Interviewer: The target is a GreA/GreB transcription elongation factor C-terminal domain-containing protein from Candidatus Wildermuthbacteria. Its site combines hydrophobic side chains from strands, loops and a helix with polar and charged neighbours.

The target sequence is: MEKVDNYTQNQSPVVDIGVKIEIEVNGEPQIWEIVGPGKSDILNGKISCTAPLIQCLLGRKRGEVVDSRIVGRSIKVTIRDILFSSGNMD

The starting 76-residue minibinder is: PSPEMLALIQLFVLTLFNRAIRLGAEEVLGEIRRKGREFYENSTPDTAKLMDRETARLQRKIEKIAAAKRAASGNQ

Co-folded model of the target and the binder:
Amino acid sequence: MEKVDNYTQNQSPVVDIGVKIEIEVNGEPQIWEIVGPGKSDILNGKISCTAPLIQCLLGRKRGEVVDSRIVGRSIKVTIRDILFSSGNMD
Amino acid sequence: PSPEMLALIQLFVLTLFNRAIRLGAEEVLGEIRRKGREFYENSTPDTAKLMDRETARLQRKIEKIAAAKRAASGNQ
Repeated sequence: MEKVDNYTQNQSPVVDIGVKIEIEVNGEPQIWEIVGPGKSDILNGKISCTAPLIQCLLGRKRGEVVDSRIVGRSIKVTIRDILFSSGNMD
Repeated sequence: PSPEMLALIQLFVLTLFNRAIRLGAEEVLGEIRRKGREFYENSTPDTAKLMDRETARLQRKIEKIAAAKRAASGNQ
């Protein structure tokens, strides 16, 4: 099926560049916008896909819980929703 | 600072930014001052300097958002 795989990627959203994720980080609600390498802007809620915080989330779906450890600290992320970012969003 | 420490600083800043958006600037500004002070009392000088810069930027951003909201409300 030559054309189906490209279209099906957009039918079931996963954590990837171009989405906003509504998450809980250790129980606290946050919204992060996933952007490309070198494009982090954390004071506008944008974090790069290359960040350690994001690397363990890539490809995950709504409802998934991801446990990770950074500098010996347990960071638990619950993915509540995944929203497509507009290409025209600032 | 190590890549892991940079990630923790980013997480701290991102968390407080999100909290300020959801709960308002007043809820967060006191926490920035208290937690920033605690953070770098136990840090290397380079890490403390970076943390100080990032918290100051965060504080200014939150204050700008609050001021814009007041201006928008006052123009009703």

How do they meet?

Designer: All the structures and effects on binding here are computed predictions, not laboratory measurements. The binder's first helix makes most of the contact. Its L11 and L14 lie against target W32, and its R19 forms a salt bridge with target E28.

Interviewer: The first mutant of the binder combines P3I, N18Q and A48P. What happens?

Designer: P3 and A48 have no consistent contact, while N18 touches target Q30 and hydrogen-bonds to the backbone of target I31. The combination is predicted to strengthen binding and is kept. Q18 retains those contacts, I3 reaches target P52, and the P48 backbone hydrogen-bonds to target R73. The added contacts may help, but no substitution can be credited alone.

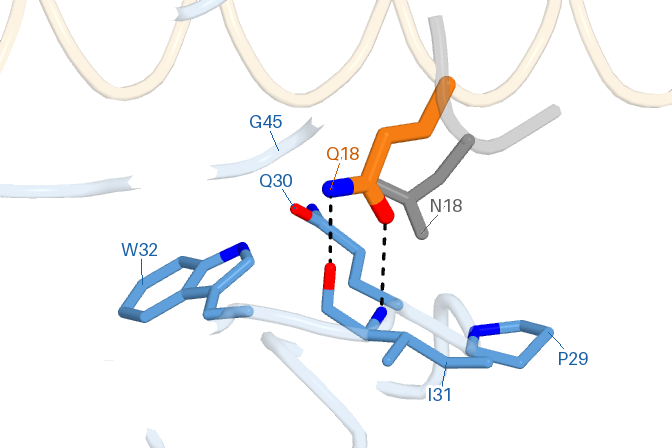
N18Q near target Q30 and I31, with the old side chain gray, the new one orange and target residues blue. Each close-up shows one of several predicted models, with close polar atoms joined by dashes; the text goes by what most predictions agree on, which may be fewer bonds.

Interviewer: What about R33A, in the second helix?

Designer: R33 only grazes target L43. The mutant comes out behind in the prediction and is dropped. A33 has no lasting contact, and I3 and L11 lose target P52 and W32 respectively, suggesting that the first helix sits less well.

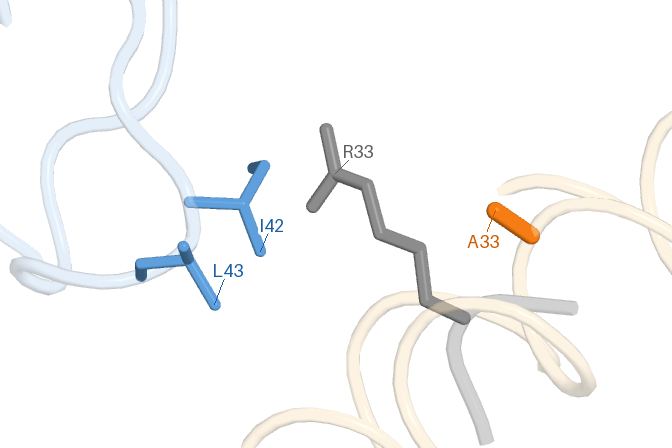
R33A beside target I42 and L43.

Interviewer: And F17Y with Q59E?

Designer: F17 rests against target L43, while Q59, in the third helix, has no regular partner. The pair is expected to help and joins the best design so far. Y17 still meets target L43 and E59 gains nothing, so the contacts don't explain the improvement.

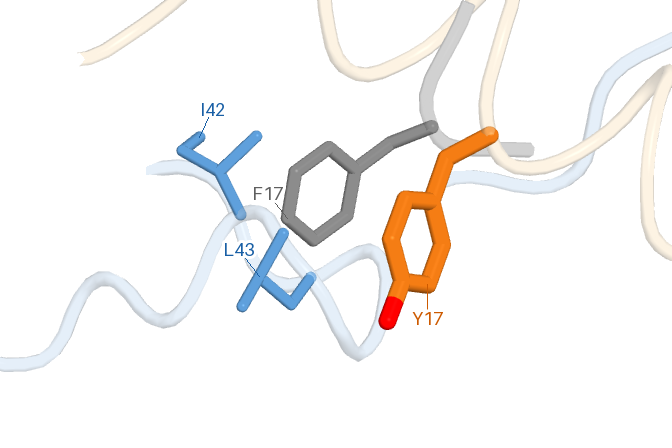
F17Y beside target I42 and L43.

Interviewer: How do A7L, Q10D and R19K fare together?

Designer: A7 touches target P52 and I70, Q10 touches target I42, and R19 pairs with target E28. This mutant is predicted to bind far more weakly. L7 now meets target L53, C56 and I70, D10 moves to target P52 and L53, and K19 makes no salt bridge. Extra bulk at position 7 may displace the helix, though any of the three could be responsible.

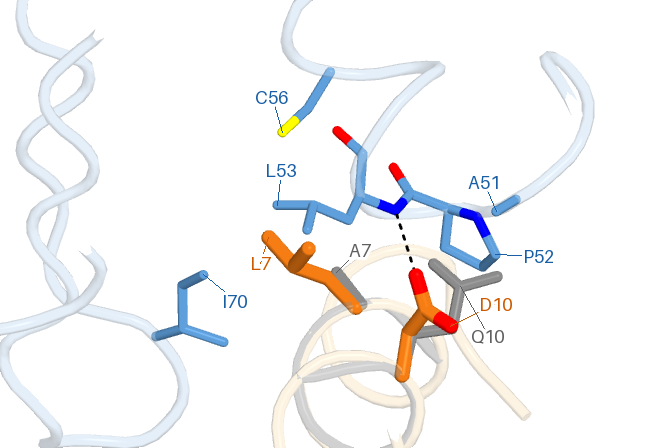
A7L and Q10D near target P52, L53 and I70, with the old binder laid onto the new pose.

Interviewer: What does L14A do?

Designer: L14 nestles among target W32, I42 and I47. Shortening it is predicted to be very damaging. Alanine reaches only target W32, probably leaving a hydrophobic hollow underfilled.

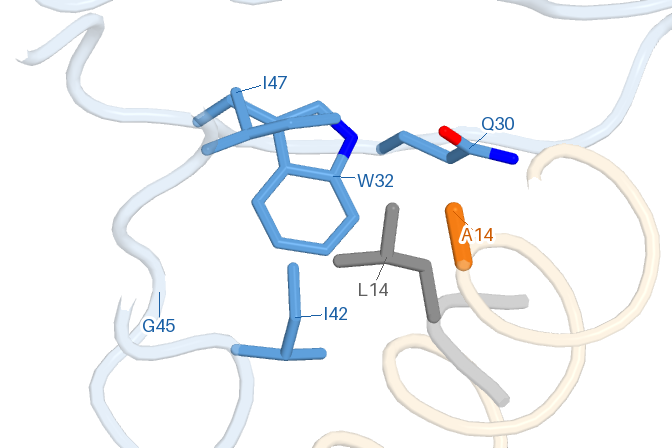
L14A among target W32, I42 and I47.

Interviewer: And R19N with R22K?

Designer: Both arginines form salt bridges with target E28, and R22 also touches target P29 and hydrogen-bonds to its backbone. The pair is expected to hurt badly, and no reliable bound arrangement emerges. Asparagine lacks the charge and lysine lacks arginine's broad hydrogen-bonding group, so either could contribute.

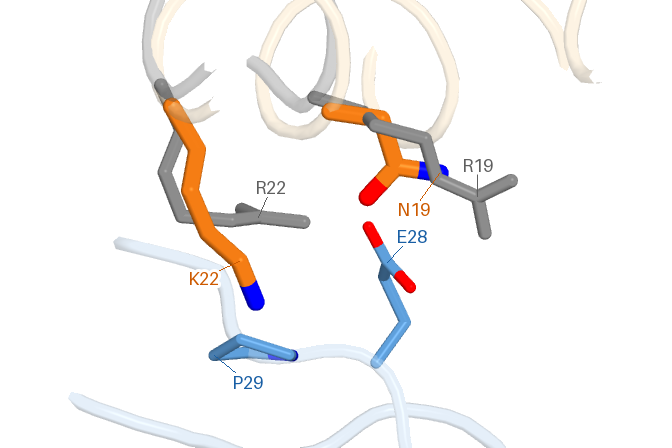
R19N and R22K near target E28 and P29, laid onto the earlier design's pose.

Interviewer: What about L14V with D52W?

Designer: L14 fills the space by target W32, and D52, in the third helix, forms a salt bridge with target R73. The mutant falls far behind in the prediction, with its placement uncertain. Valine is shorter and less suited to helices, while tryptophan replaces a charge with bulk. Their effects can't be separated.

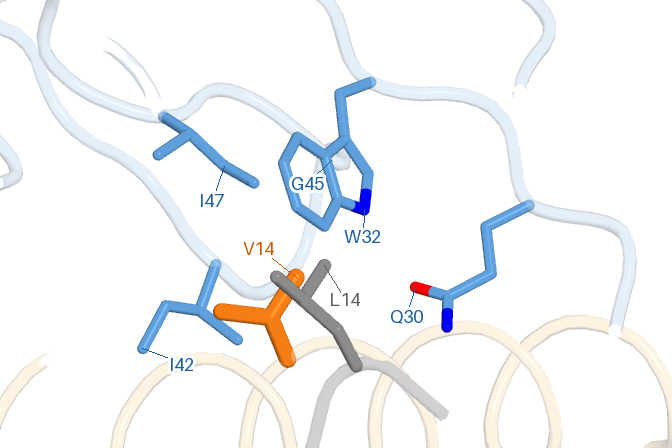
L14V among target W32, I42 and I47.

Interviewer: How does R33L fare?

Designer: In the best design so far, R33 lies against target L43. Leucine is predicted to weaken binding greatly. It touches both target I42 and L43, but I3, Q10 and L11 lose contacts. The local gain seems to come at the first helix's expense.

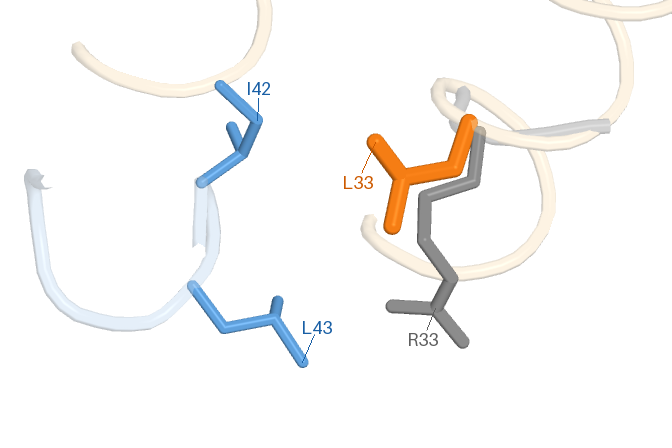
R33L near target I42 and L43, with the old binder laid onto the new pose.

Interviewer: And E4D, T15R and R19F?

Designer: E4 hydrogen-bonds to the backbone of target V71, T15 touches target E28 and hydrogen-bonds to target Q30, and R19 pairs with target E28. Together the substitutions are predicted to be highly damaging. There is no trustworthy pose to inspect, but disturbing several polar interactions at once is a plausible cause.

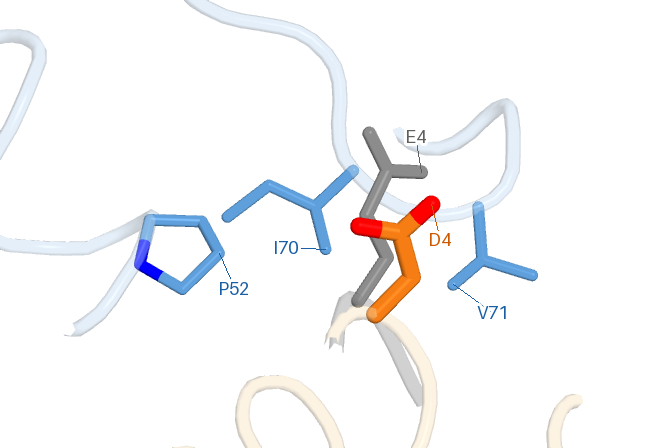
E4D near target V71, laid onto the earlier design's pose.

Interviewer: What happens with E4M, M5Q and R22Q?

Designer: E4 bonds to target V71, which M5 just brushes, and R22 holds target E28 and P29. This mutant is predicted to bind much more weakly and cannot be placed with confidence. Methionine cannot replace glutamate's hydrogen bond, nor glutamine arginine's salt bridge, and either loss may matter.

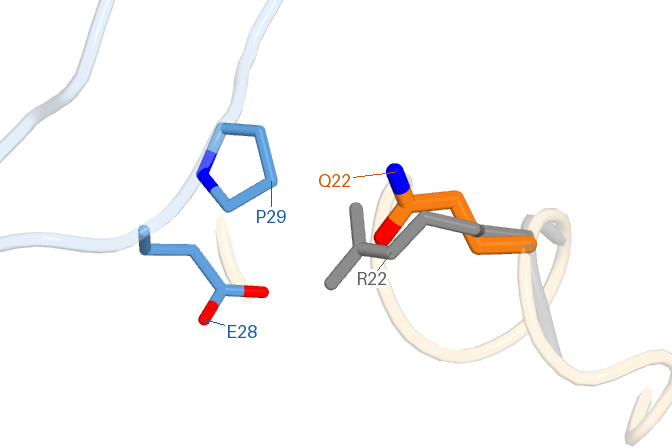
R22Q near target E28 and P29, laid onto the earlier design's pose.

Interviewer: And R22W alone?

Designer: That replaces the arginine linking target E28 to the backbone of target P29. It is expected to hurt severely, and no dependable pose remains. This spot apparently needs a flexible, positively charged hydrogen-bond donor more than an aromatic surface.

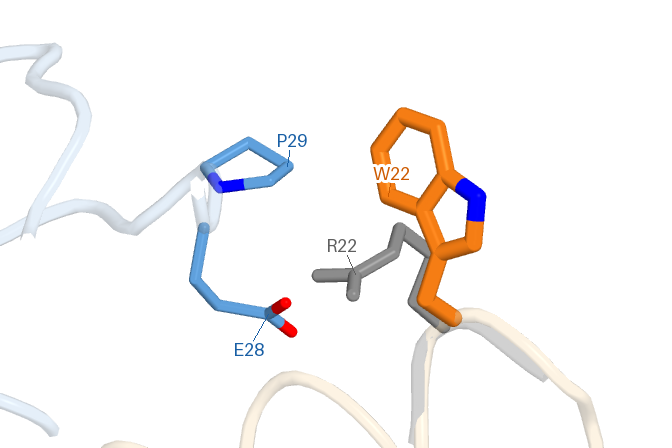
R22W near target E28 and P29, laid onto the earlier design's pose.

Interviewer: What does L8V do?

Designer: L8 lies against target V71 and R73. Valine is predicted to be tolerated, with no real gain, so leucine stays. V8 keeps both partners and adds target I70, while E4 loses its hydrogen bond. A smaller hydrophobic residue seems sufficient here.

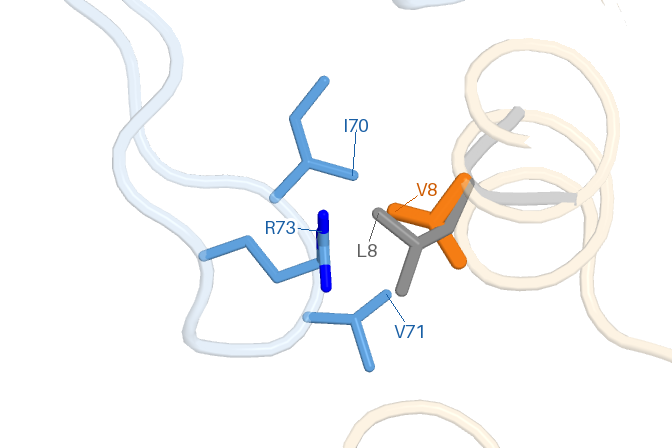
L8V beside target I70, V71 and R73.

Interviewer: How about Q10M?

Designer: Q10 rests on target I42. The substitution is predicted to weaken binding sharply. Methionine, though more hydrophobic, finds no stable contact. Glutamine's polar end may help position it, but the contacts hardly explain so large an effect.

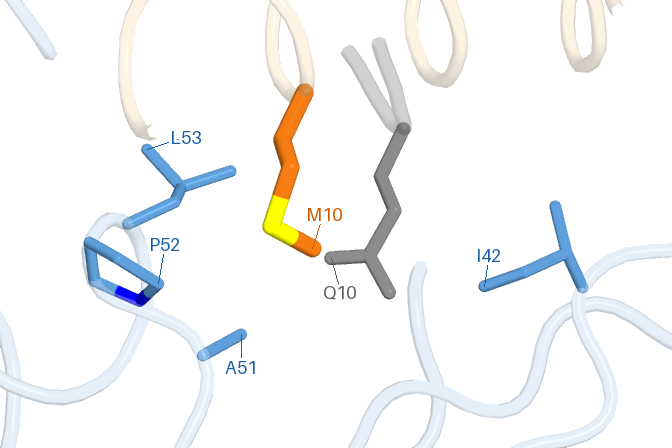
Q10M near target I42, A51 and P52.

Interviewer: And R19Q?

Designer: R19 pairs with target E28. The mutant comes out far behind in the prediction, without a credible bound pose. Neutral glutamine cannot form the salt bridge, which likely matters. Lysine also missed it in an earlier combination, so arginine's reach may count alongside its charge.

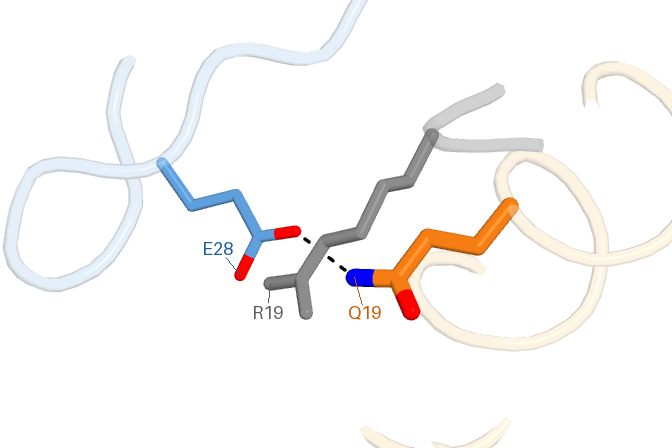
R19Q near target E28, laid onto the earlier design's pose.

Interviewer: What about Y17T?

Designer: Y17 leans on target L43. Predicted binding is essentially unchanged, and tyrosine stays. Threonine touches the same residue, suggesting that an aromatic ring is optional.

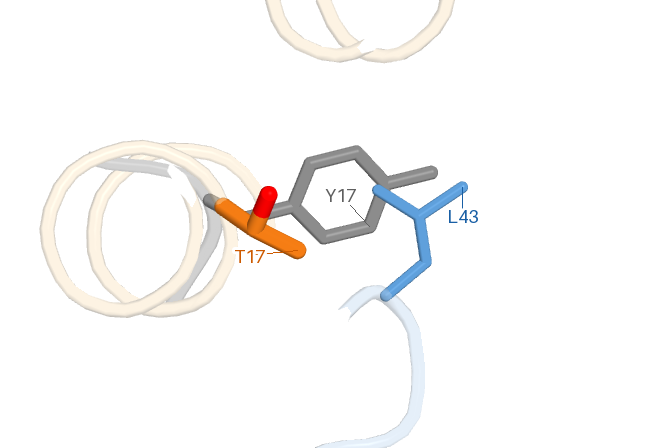
Y17T beside target L43.

Interviewer: What does R33A do in the best design so far?

Designer: Here R33 sits against target L43. The substitution is predicted to be advantageous and is carried forward. A33 keeps that contact, so the contacts offer no clear reason. The same substitution was expected to hurt before F17Y and Q59E arrived, so its effect may depend on the surrounding sequence.

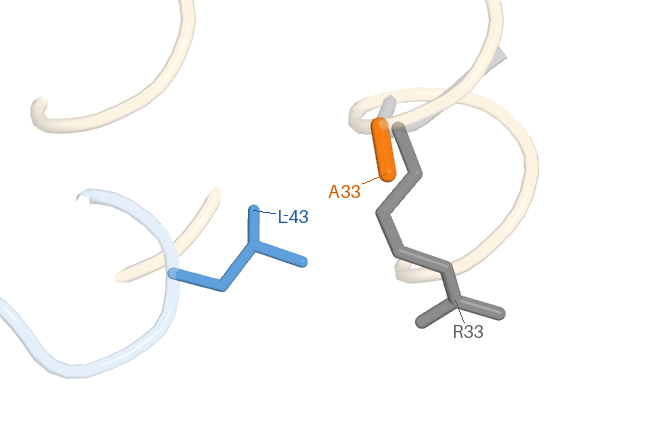
R33A beside target L43.

Interviewer: And I3A?

Designer: I3 touches target P52. The mutant comes out about level in the prediction, so isoleucine stays. Alanine only skims that proline, which suggests the contact contributes little.

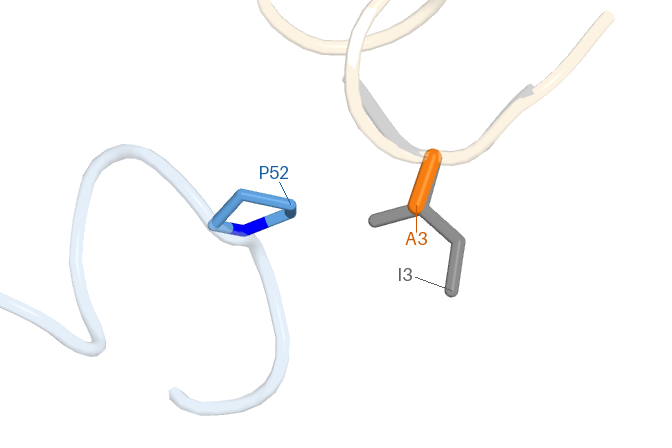
I3A beside target P52.

Interviewer: How do Q18N and P48A fare?

Designer: Both restore starting residues. Q18 contacts target Q30 and the backbone of target I31, and the P48 backbone bonds to target R73. The mutant is predicted to bind far more weakly. Those contacts survive, but Q10 loses target I42, A33 loses target L43, and R22 loses its hydrogen bond to target P29. Glutamine's length or proline's rigidity may keep the wider interface aligned.

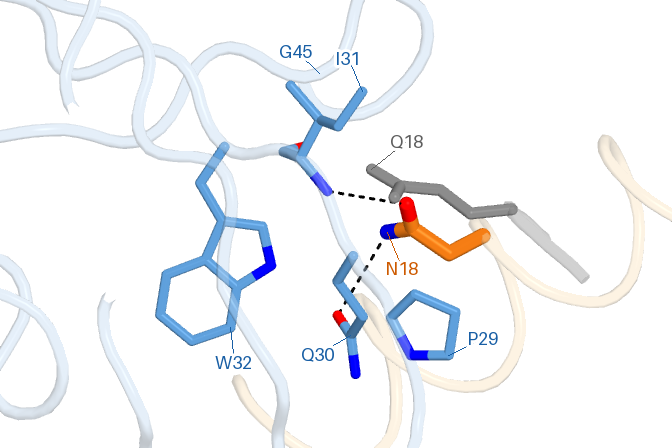
Q18N near target P29, Q30 and I31.

Interviewer: Which design is best overall?

Designer: The one carrying P3I, F17Y, N18Q, R33A, A48P and Q59E, which is predicted to bind much more tightly than the start.

Its sequence is: PSIEMLALIQLFVLTLYQRAIRLGAEEVLGEIARKGREFYENSTPDTPKLMDRETARLERKIEKIAAAKRAASGNQ

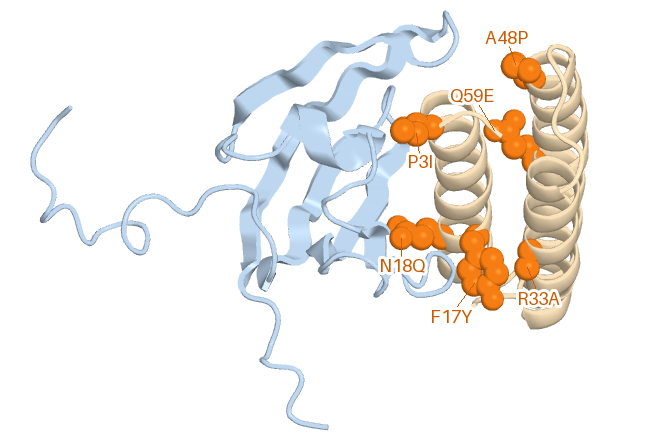
The final complex, with the target pale blue, the binder pale orange and side chains that differ from the start as orange spheres.

Interviewer: What does this target want from a binder?

Designer: The predictions favor a helix with a hydrophobic centre and polar anchors. L14 fills the space among target W32, I42 and I47, with L11 alongside. Arginines at binder positions 19 and 22 pair with target E28, and Q10 rests on target I42. Q18 and P48 are favored together, though their shares are unresolved. Binder positions 3, 8 and 17 accept smaller side chains, and alanine is favored at 33 only in the later sequence.

The predictions argue against shortening L14, replacing either anchoring arginine, or adding greasy side chains such as methionine at 10 and leucine at 33. They also counsel caution with the small A7 and the polar E4, T15 and D52, although the evidence there comes only from combined substitutions.